Engineer: A glutamine sits among the methionines, leucines and polar residues of this site, on a bacterial pentapeptide repeat-containing protein. The binder is a nanobody, numbered sequentially along its chain rather than by an antibody scheme.

The target is: MEKMRLDGANLQRANFSYAIMQLVNLKGADLMLANLEGAHMHAANLQEANLMLANMQKINLLDADLSGANLQGANLSGAILIKAKFDGATWTDGRICAPGSIGKCL

The starting nanobody is: QVQLVESGGGLVQPGGSLRLSCVDSRSIISDFISNWYRQAPGKERELVAALLIDGETYYADSVKGRFTISRDNAKNTVYLQMRDLKPEDTAVYYCNLYDKRRNKPGPWGQGTQVTVSS

Predicted structure:
Amino acid sequence: MEKMRLDGANLQRANFSYAIMQLVNLKGADLMLANLEGAHMHAANLQEANLMLANMQKINLLDADLSGANLQGANLSGAILIKAKFDGATWTDGRICAPGSIGKCL
Amino acid sequence: QVQLVESGGGLVQPGGSLRLSCVDSRSIISDFISNWYRQAPGKERELVAALLIDGETYYADSVKGRFTISRDNAKNTVYLQMRDLKPEDTAVYYCNLYDKRRNKPGPWGQGTQVTVSS
């Protein structure tokens, strides 16, 4: 229920550092410049989210779906990306991740 | 066809200044988030500056206080003013326009070379 209220939300510059956010629905959300350092986002839906310039240091994205998300300029240092889906995402350097990008941008 | 074109690069001494320009004749630049990236030899491309639609700016730590991104809507041009240039700023610089409606970057141009040497 809570998760459905966050899809498409405008959350620019929001501070979710170290927040407990497993299974959250943030599909299409605008998280540009958000602070997600250390956030627990296991199995979160971040499809098509805007994460441009977000602080994602130490974020836990285990099993999260970031297909089609924009990660340009995001800081992923220390992030846990195991099983995270990045198909069609824009990577931190601006390249587009190939289909089958699991745990990394192909 | 028409594509994004960067210009204004060149050879400069340490401490010098350059102003880079970016035009894209198929885009109204005020509708986009404007970005400058750079790629030094043997390194990954990195975002160095961004100009948001509302005019707010972002800079990488390595260039903060030395580089200024701006746009001139009447000339439909994005600029990167670079001051106090250092040898580590040597790179090809790329402009890229991000369309927030599509949540995707636009096409890349060929870039403009900046070389800082003694």
């Amino acid at each position: 229920m809570e998760k459905m209220r966050l899809d498409g939300a405008n959350l620019q510059r929001a501070n979710f550092s170290y927040a407990i956010m497993q299974l959250v629905n943030l599909k299409g959300a605008d998280l540009m410049l958000a602070n997600l350092e250390g956030a627990h986002m296991h199995a979160a839906n971040l499809q098509e989210a805007n994460l441009m310039l977000a602080n994602m240091q130490k974020i836990n994205l285990l099993d999260a779906d970031l297909s089609g998300a924009n990660l340009q300029g995001a800081n992923l240092s220390g992030a846990i990306l195991i099983k995270a889906k990045f198909d069609g995402a824009t990577w931190t350097d601006g390249r587009i991740c190939a289909p089958g990008s699991i745990g990394k941008c192909l | 066809q028409v594509q994004l074109v960067e210009s204004g690069g060149g050879l400069v001494q340490p401490g010098g200044s350059l102003r880079l320009s970016c035009v894209d004749s198929r885009s109204i630049i005020s509708d986009f988030i404007s970005n400058w990236y750079r790629q030094a030899p043997g390194k990954e491309r990195e975002l160095v500056a961004a100009l948001l639609i509302d005019g707010e700016t972002y800079y990488a730590d390595s260039v903060k206080g030395r580089f200024t991104i701006s746009r001139d809507n009447a000339k439909n041009t994005v600029y990167l003013q670079m001051r106090d240039l250092k040898p580590e700023d040597t790179a090809v610089y790329y402009c890229n326009l991000y369309d927030k409606r599509r949540n995707k970057p636009g096409p890349w141009g060929q870039g403009t070379q900046v070389t800082v040497s003694s």

Analyst: Every structure and binding outcome here comes from a structure prediction model, and none is measured.

Engineer: What happens with I33->L/A50->S/N103->Q, one substitution in each of the nanobody's CDR loops?

Analyst: Computed binding goes down sharply, with no reliable pose. In the starting design, I33 rests against target M32 and M52, A50 grazes target L53, and N103 hydrogen-bonds to the target backbone at E48 and A49. A longer glutamine might miss those bonds, but any of the three could be responsible.

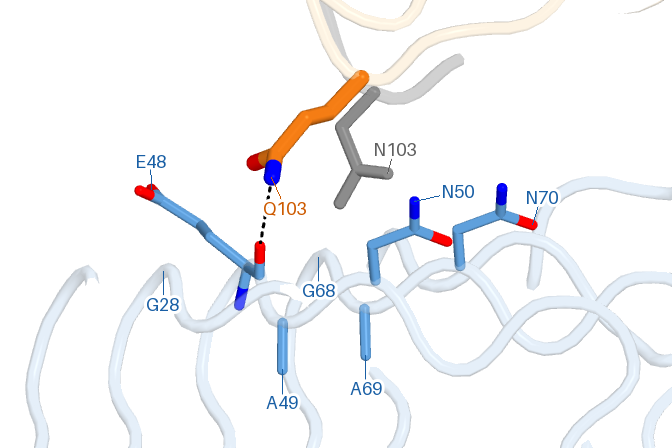
N103->Q near target E48, A49 and N50, with the old side chain gray, the new one orange and target residues blue. These views use one predicted model apiece and draw its polar contacts as dashes; the text counts only contacts that most of the models share.

Engineer: And N35->F/Y98->H, in CDR1 and CDR3?

Analyst: Computed binding is about unchanged, so the start remains the running best. F35 lies against target M52, L53 and Q72, where asparagine made little contact, and H98 keeps the tyrosine's hydrogen bond to target N70. However, binder L47 and Y58 lose target L53, so gains and losses may cancel.

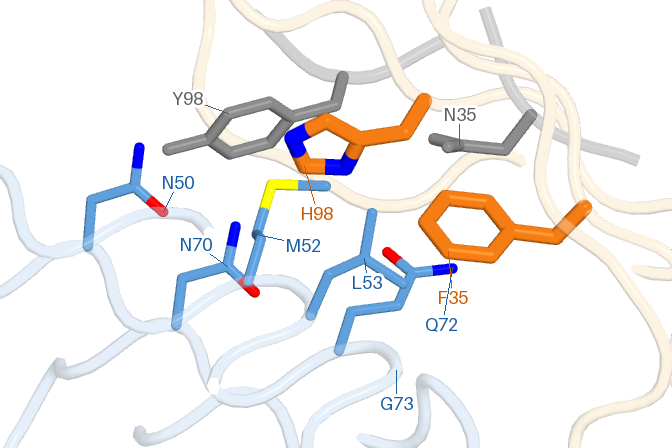
Y98->H and N35->F beside target M52, L53, N70 and Q72.

Engineer: What about L52->N/N103->G/P105->R, across CDR2 and CDR3?

Analyst: The predicted effect is strongly negative, and no convincing complex emerges. L52 normally touches target M32, N103 bonds to the target backbone, and P105 sits on target T90 and I96. Polar or charged replacements probably suit those packing contacts poorly, and glycine has no side chain to bond with.

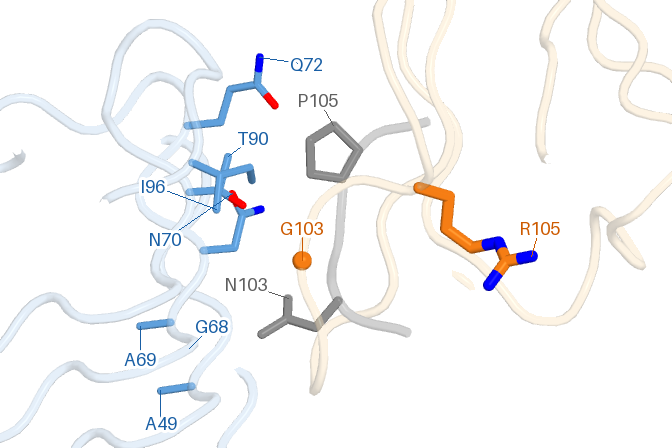
N103->G and P105->R near target A49, N70, T90 and I96.

Engineer: How does E56->H/N96->D fare, in the same two loops?

Analyst: Computed binding goes far down, leaving the pose uncertain. Histidine gives up E56's salt bridge to target R13, while N96, which only brushes target Q72, becomes charged. Burying an unpaired aspartate could be costly, though the two substitutions cannot be separated.

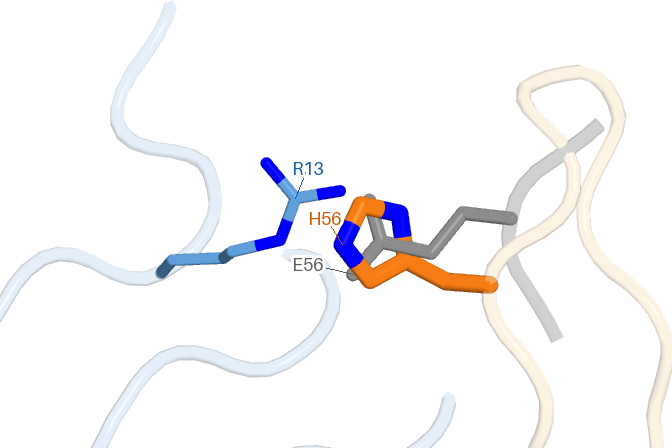
E56->H next to target R13.

Engineer: And L52->M/Y58->I/K104->S, mostly in CDR2?

Analyst: The predicted effect is large and negative, without a dependable pose. In the running best, L52 meets target M32 and Y58 meets target L53, while K104 has no stable partner. Both CDR2 replacements are hydrophobic, so shape may matter as well as oiliness.

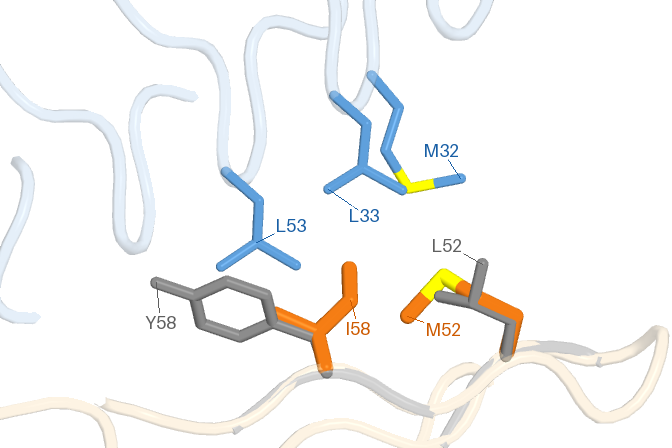
L52->M and Y58->I laid onto the earlier pose, by target M32, L33 and L53.

Engineer: What does F32->K/K104->R do, in CDR1 and CDR3?

Analyst: Computed binding goes up, and this variant becomes the running best. Binder position 32 has no lasting contact before or after, and R104 just reaches target T90 and I96. Binder Y98 trades target M52 and its hydrogen bond to N70 for packing against target Q72 and T90, while binder Y37 gains target G94. The benefit may therefore be indirect.

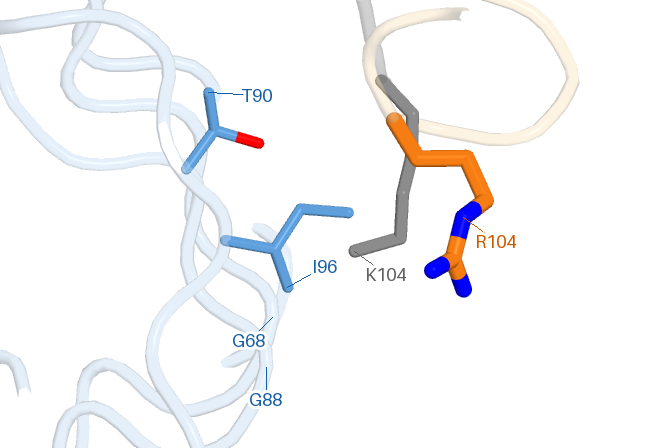
K104->R near target T90 and I96.

Engineer: From there, what about S30->A/N103->K, again in CDR1 and CDR3?

Analyst: The predicted effect is positive, and both substitutions carry forward. N103, by now bonded to the backbone of target G68, gives way to a lysine that lies against target E48 and forms a salt bridge with it. That charge pairing is a plausible cause, since binder position 30 makes no steady contact. Binder N35 also gains a hydrogen bond to target Q72, and Y58 picks up target M32 and L33.

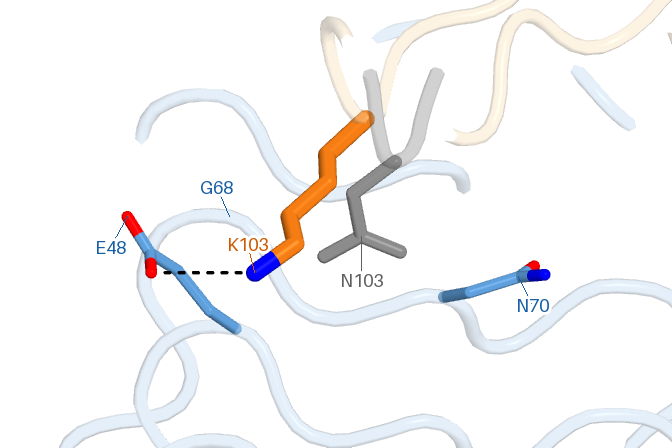
N103->K beside target E48, G68 and N70.

Engineer: And N35->P/Y58->I/R104->V, spread over all three loops?

Analyst: Computed binding goes down steeply, and the nanobody cannot be placed confidently. Proline cannot make N35's bond to target Q72 and may distort the backbone. The variant also removes the Y58 ring from target M32, L33 and L53, and shortens the side chain that reaches target I96.

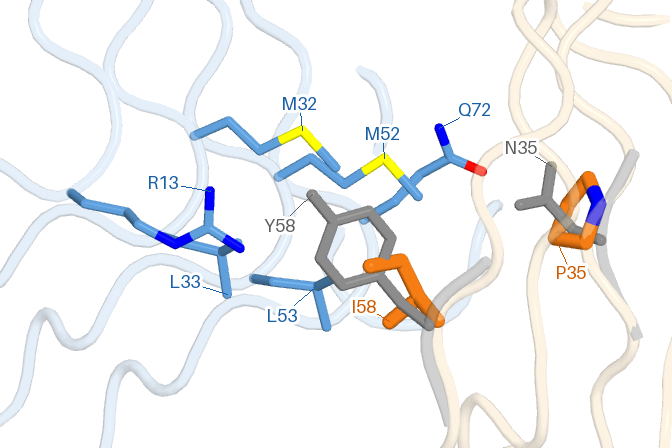
Y58->I and N35->P laid onto the earlier pose, near target M32, L33, L53 and Q72.

Engineer: How about I33->V/Y98->L/P105->R, in CDR1 and CDR3?

Analyst: The predicted effect is heavily negative, with no trustworthy pose. I33 normally contacts target M52, while Y98 and P105 together cover target N70, Q72, T90 and I96. A flat ring beside a compact proline may fit that surface better than leucine and arginine do.

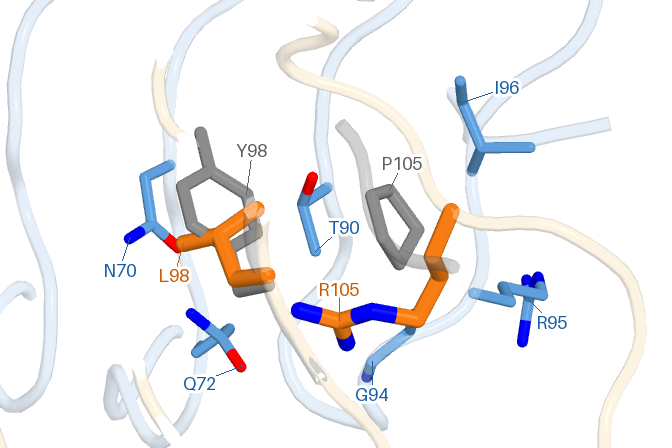
P105->R and Y98->L laid onto the earlier pose, by target N70, Q72, T90 and I96.

Engineer: And Y98->T/P105->L, within CDR3 alone?

Analyst: Again computed binding goes far down and no clear pose forms, so changing this pair is enough. Threonine is probably too short to span target N70, Q72 and T90, and leucine lacks proline's backbone restraint over target T90 and I96.

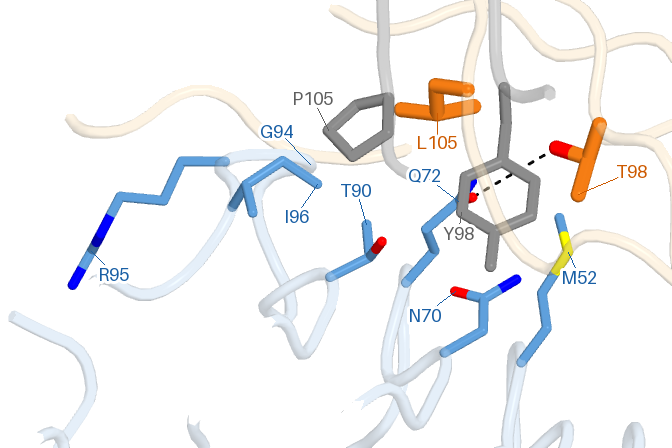
Y98->T and P105->L near target N70, Q72, T90 and I96.

Engineer: What comes of A50->L/L52->W/P105->Y, in CDR2 and CDR3?

Analyst: A large negative predicted effect, with the pose unresolved. A50 and L52 sit by the target's methionines, and P105 against target T90 and I96. Every replacement is bigger, so crowding is a reasonable guess.

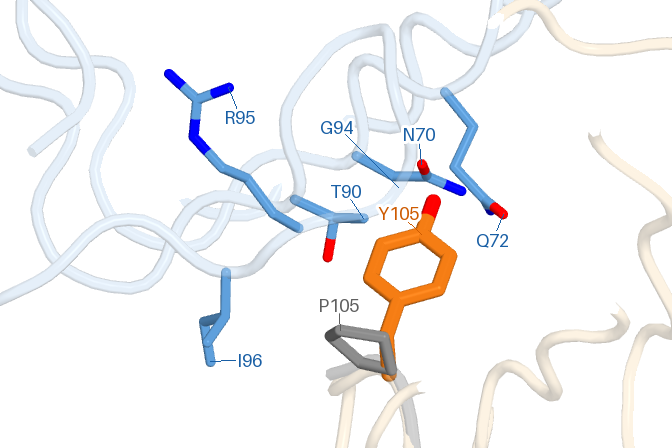
P105->Y laid onto the earlier pose, beside target T90, G94 and I96.

Engineer: And I53->S/Y58->W, both in CDR2?

Analyst: The predicted effect is roughly neutral, and the running best stands. Binder position 53 has no steady partner either way. W58 keeps target L53 but lacks tyrosine's contacts with target M32 and L33, which suggests those are dispensable.

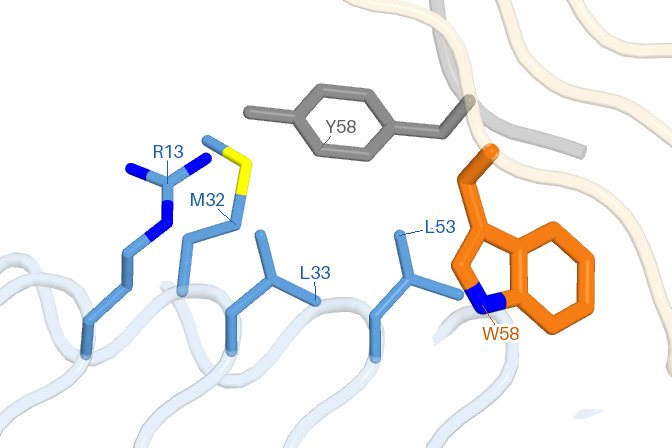
Y58->W near target M32, L33 and L53.

Engineer: What about N35->F/Y58->L/Y98->T, one in each loop?

Analyst: Computed binding goes down, and the pose shifts. F35 replaces a hydrogen bond to target Q72 with packing, L58 holds only target L53, and T98 bonds to target Q72 without the ring's broad coverage. Binder L52 also leaves both target methionines. The new contacts apparently fail to repay those losses.

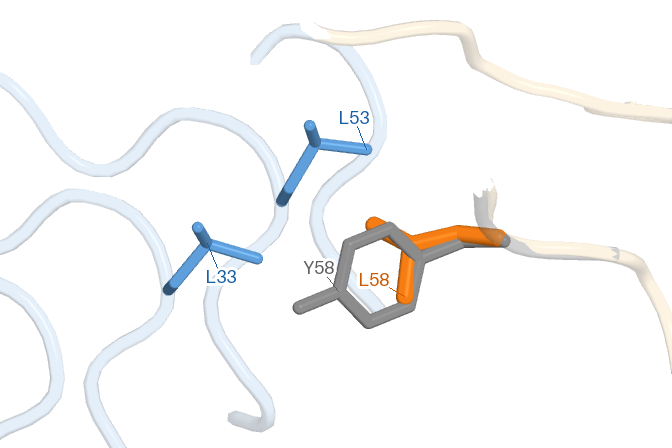
Y58->L by target L33 and L53, with the old binder laid onto the new pose.

Engineer: How does D54->P/E56->L/Y58->W fare, all in CDR2?

Analyst: Computed binding goes up, making this the running best. L56 only skims target R13 and M32, so the old salt bridge is evidently not required. W58 rests on target L53, which binder L52 now reaches too. P54, like the aspartate, makes no steady contact but might stiffen the loop. No single substitution can take the credit.

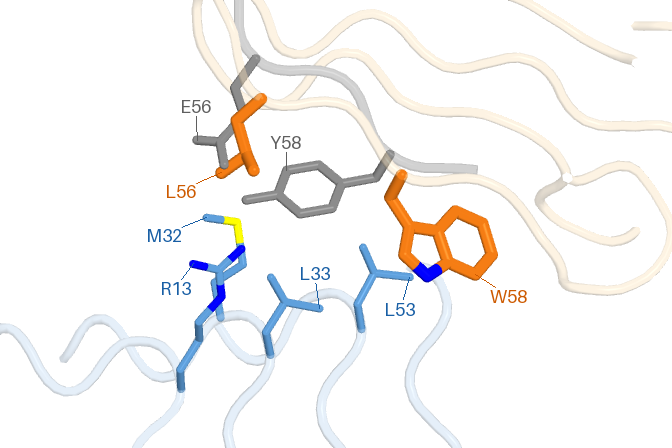
Y58->W and E56->L near target R13, M32, L33 and L53.

Engineer: And I53->S/G55->D/G106->D, in CDR2 and CDR3?

Analyst: The predicted effect is positive, and all three join the running best. None of these positions holds a stable target contact before or after, so the contacts do not explain the gain.

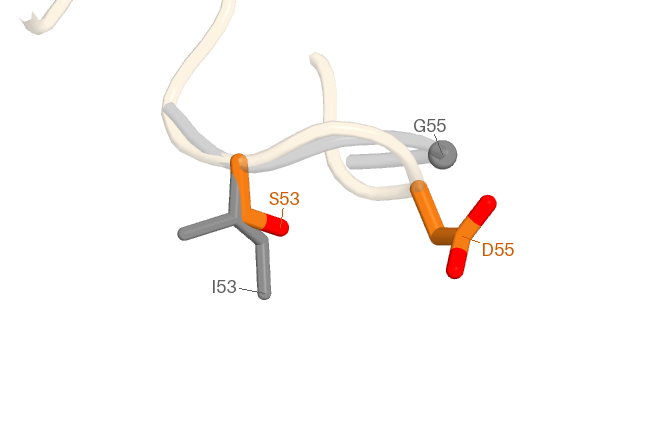
I53->S and G55->D, with no target residue close enough to draw.

Engineer: What does L56->Y/Y98->F/K103->R do in those loops?

Analyst: Computed binding goes down, though the contacts do not show why. Y56 adds a hydrogen bond to target R13 and touches target L33, F98 keeps the tyrosine's partners, and R103 still pairs with target E48. Extra contacts do not guarantee a better prediction.

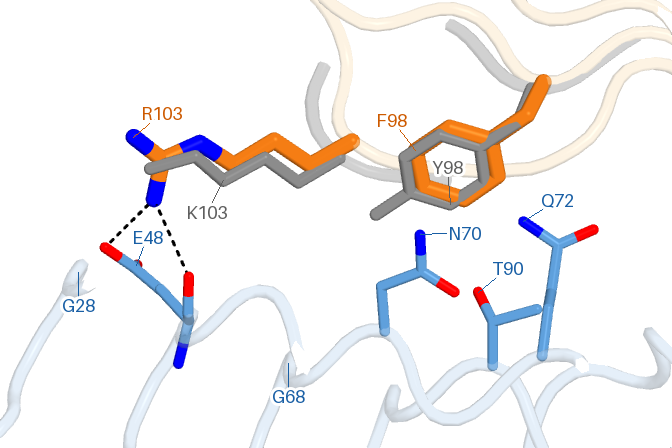
Y98->F and K103->R beside target E48, N70, Q72 and T90.

Engineer: And L52->S/Y98->F/R104->Y, also in CDR2 and CDR3?

Analyst: The predicted effect is severely negative, with no credible pose. L52 nestles among target M32, M52 and L53, which a small polar serine would cover poorly. That is the likeliest cause, since F98 allows a pose in the previous variant and R104 only grazes the target, but it is not isolated.

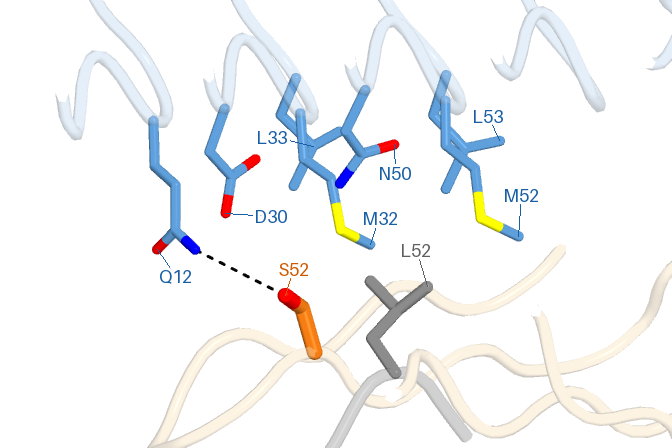
L52->S near target M32, M52 and L53.

Engineer: Which design is best overall?

Analyst: The one carrying S30->A/F32->K/I53->S/D54->P/G55->D/E56->L/Y58->W/N103->K/K104->R/G106->D. Its computed binding is far above the start's, and its predicted interface is moderately confident.

Its sequence is: QVQLVESGGGLVQPGGSLRLSCVDSRSIIADKISNWYRQAPGKERELVAALLSPDLTWYADSVKGRFTISRDNAKNTVYLQMRDLKPEDTAVYYCNLYDKRRKRPDPWGQGTQVTVSS

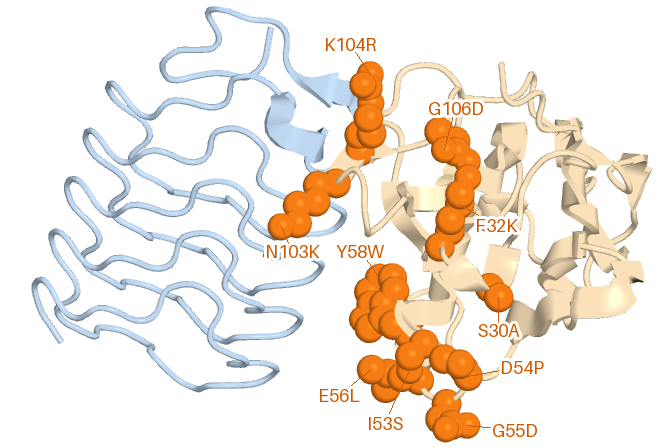
The whole final complex, with the target pale blue, the binder pale orange and side chains that differ from the start as orange spheres.

Engineer: So what does this target want from a binder?

Analyst: The predictions favor hydrophobic cover for target M32, M52 and L53, supplied by binder I33, L47, L52 and an aromatic residue at 58. They favor hydrogen bonds to the glutamine, target Q72, from binder N35 and Y37. In CDR3 they favor Y98 across target N70, Q72 and T90, a compact P105 on target T90 and I96, and a lysine at 103 opposite target E48. The framework contributes too, with R45 bonding to the backbone of target D93 and W108 lying on target G94.

They argue against replacing binder L52 or P105, or putting nonaromatic residues at 58 or 98. Computed binding goes down in every variant that does so, although each also carries other substitutions.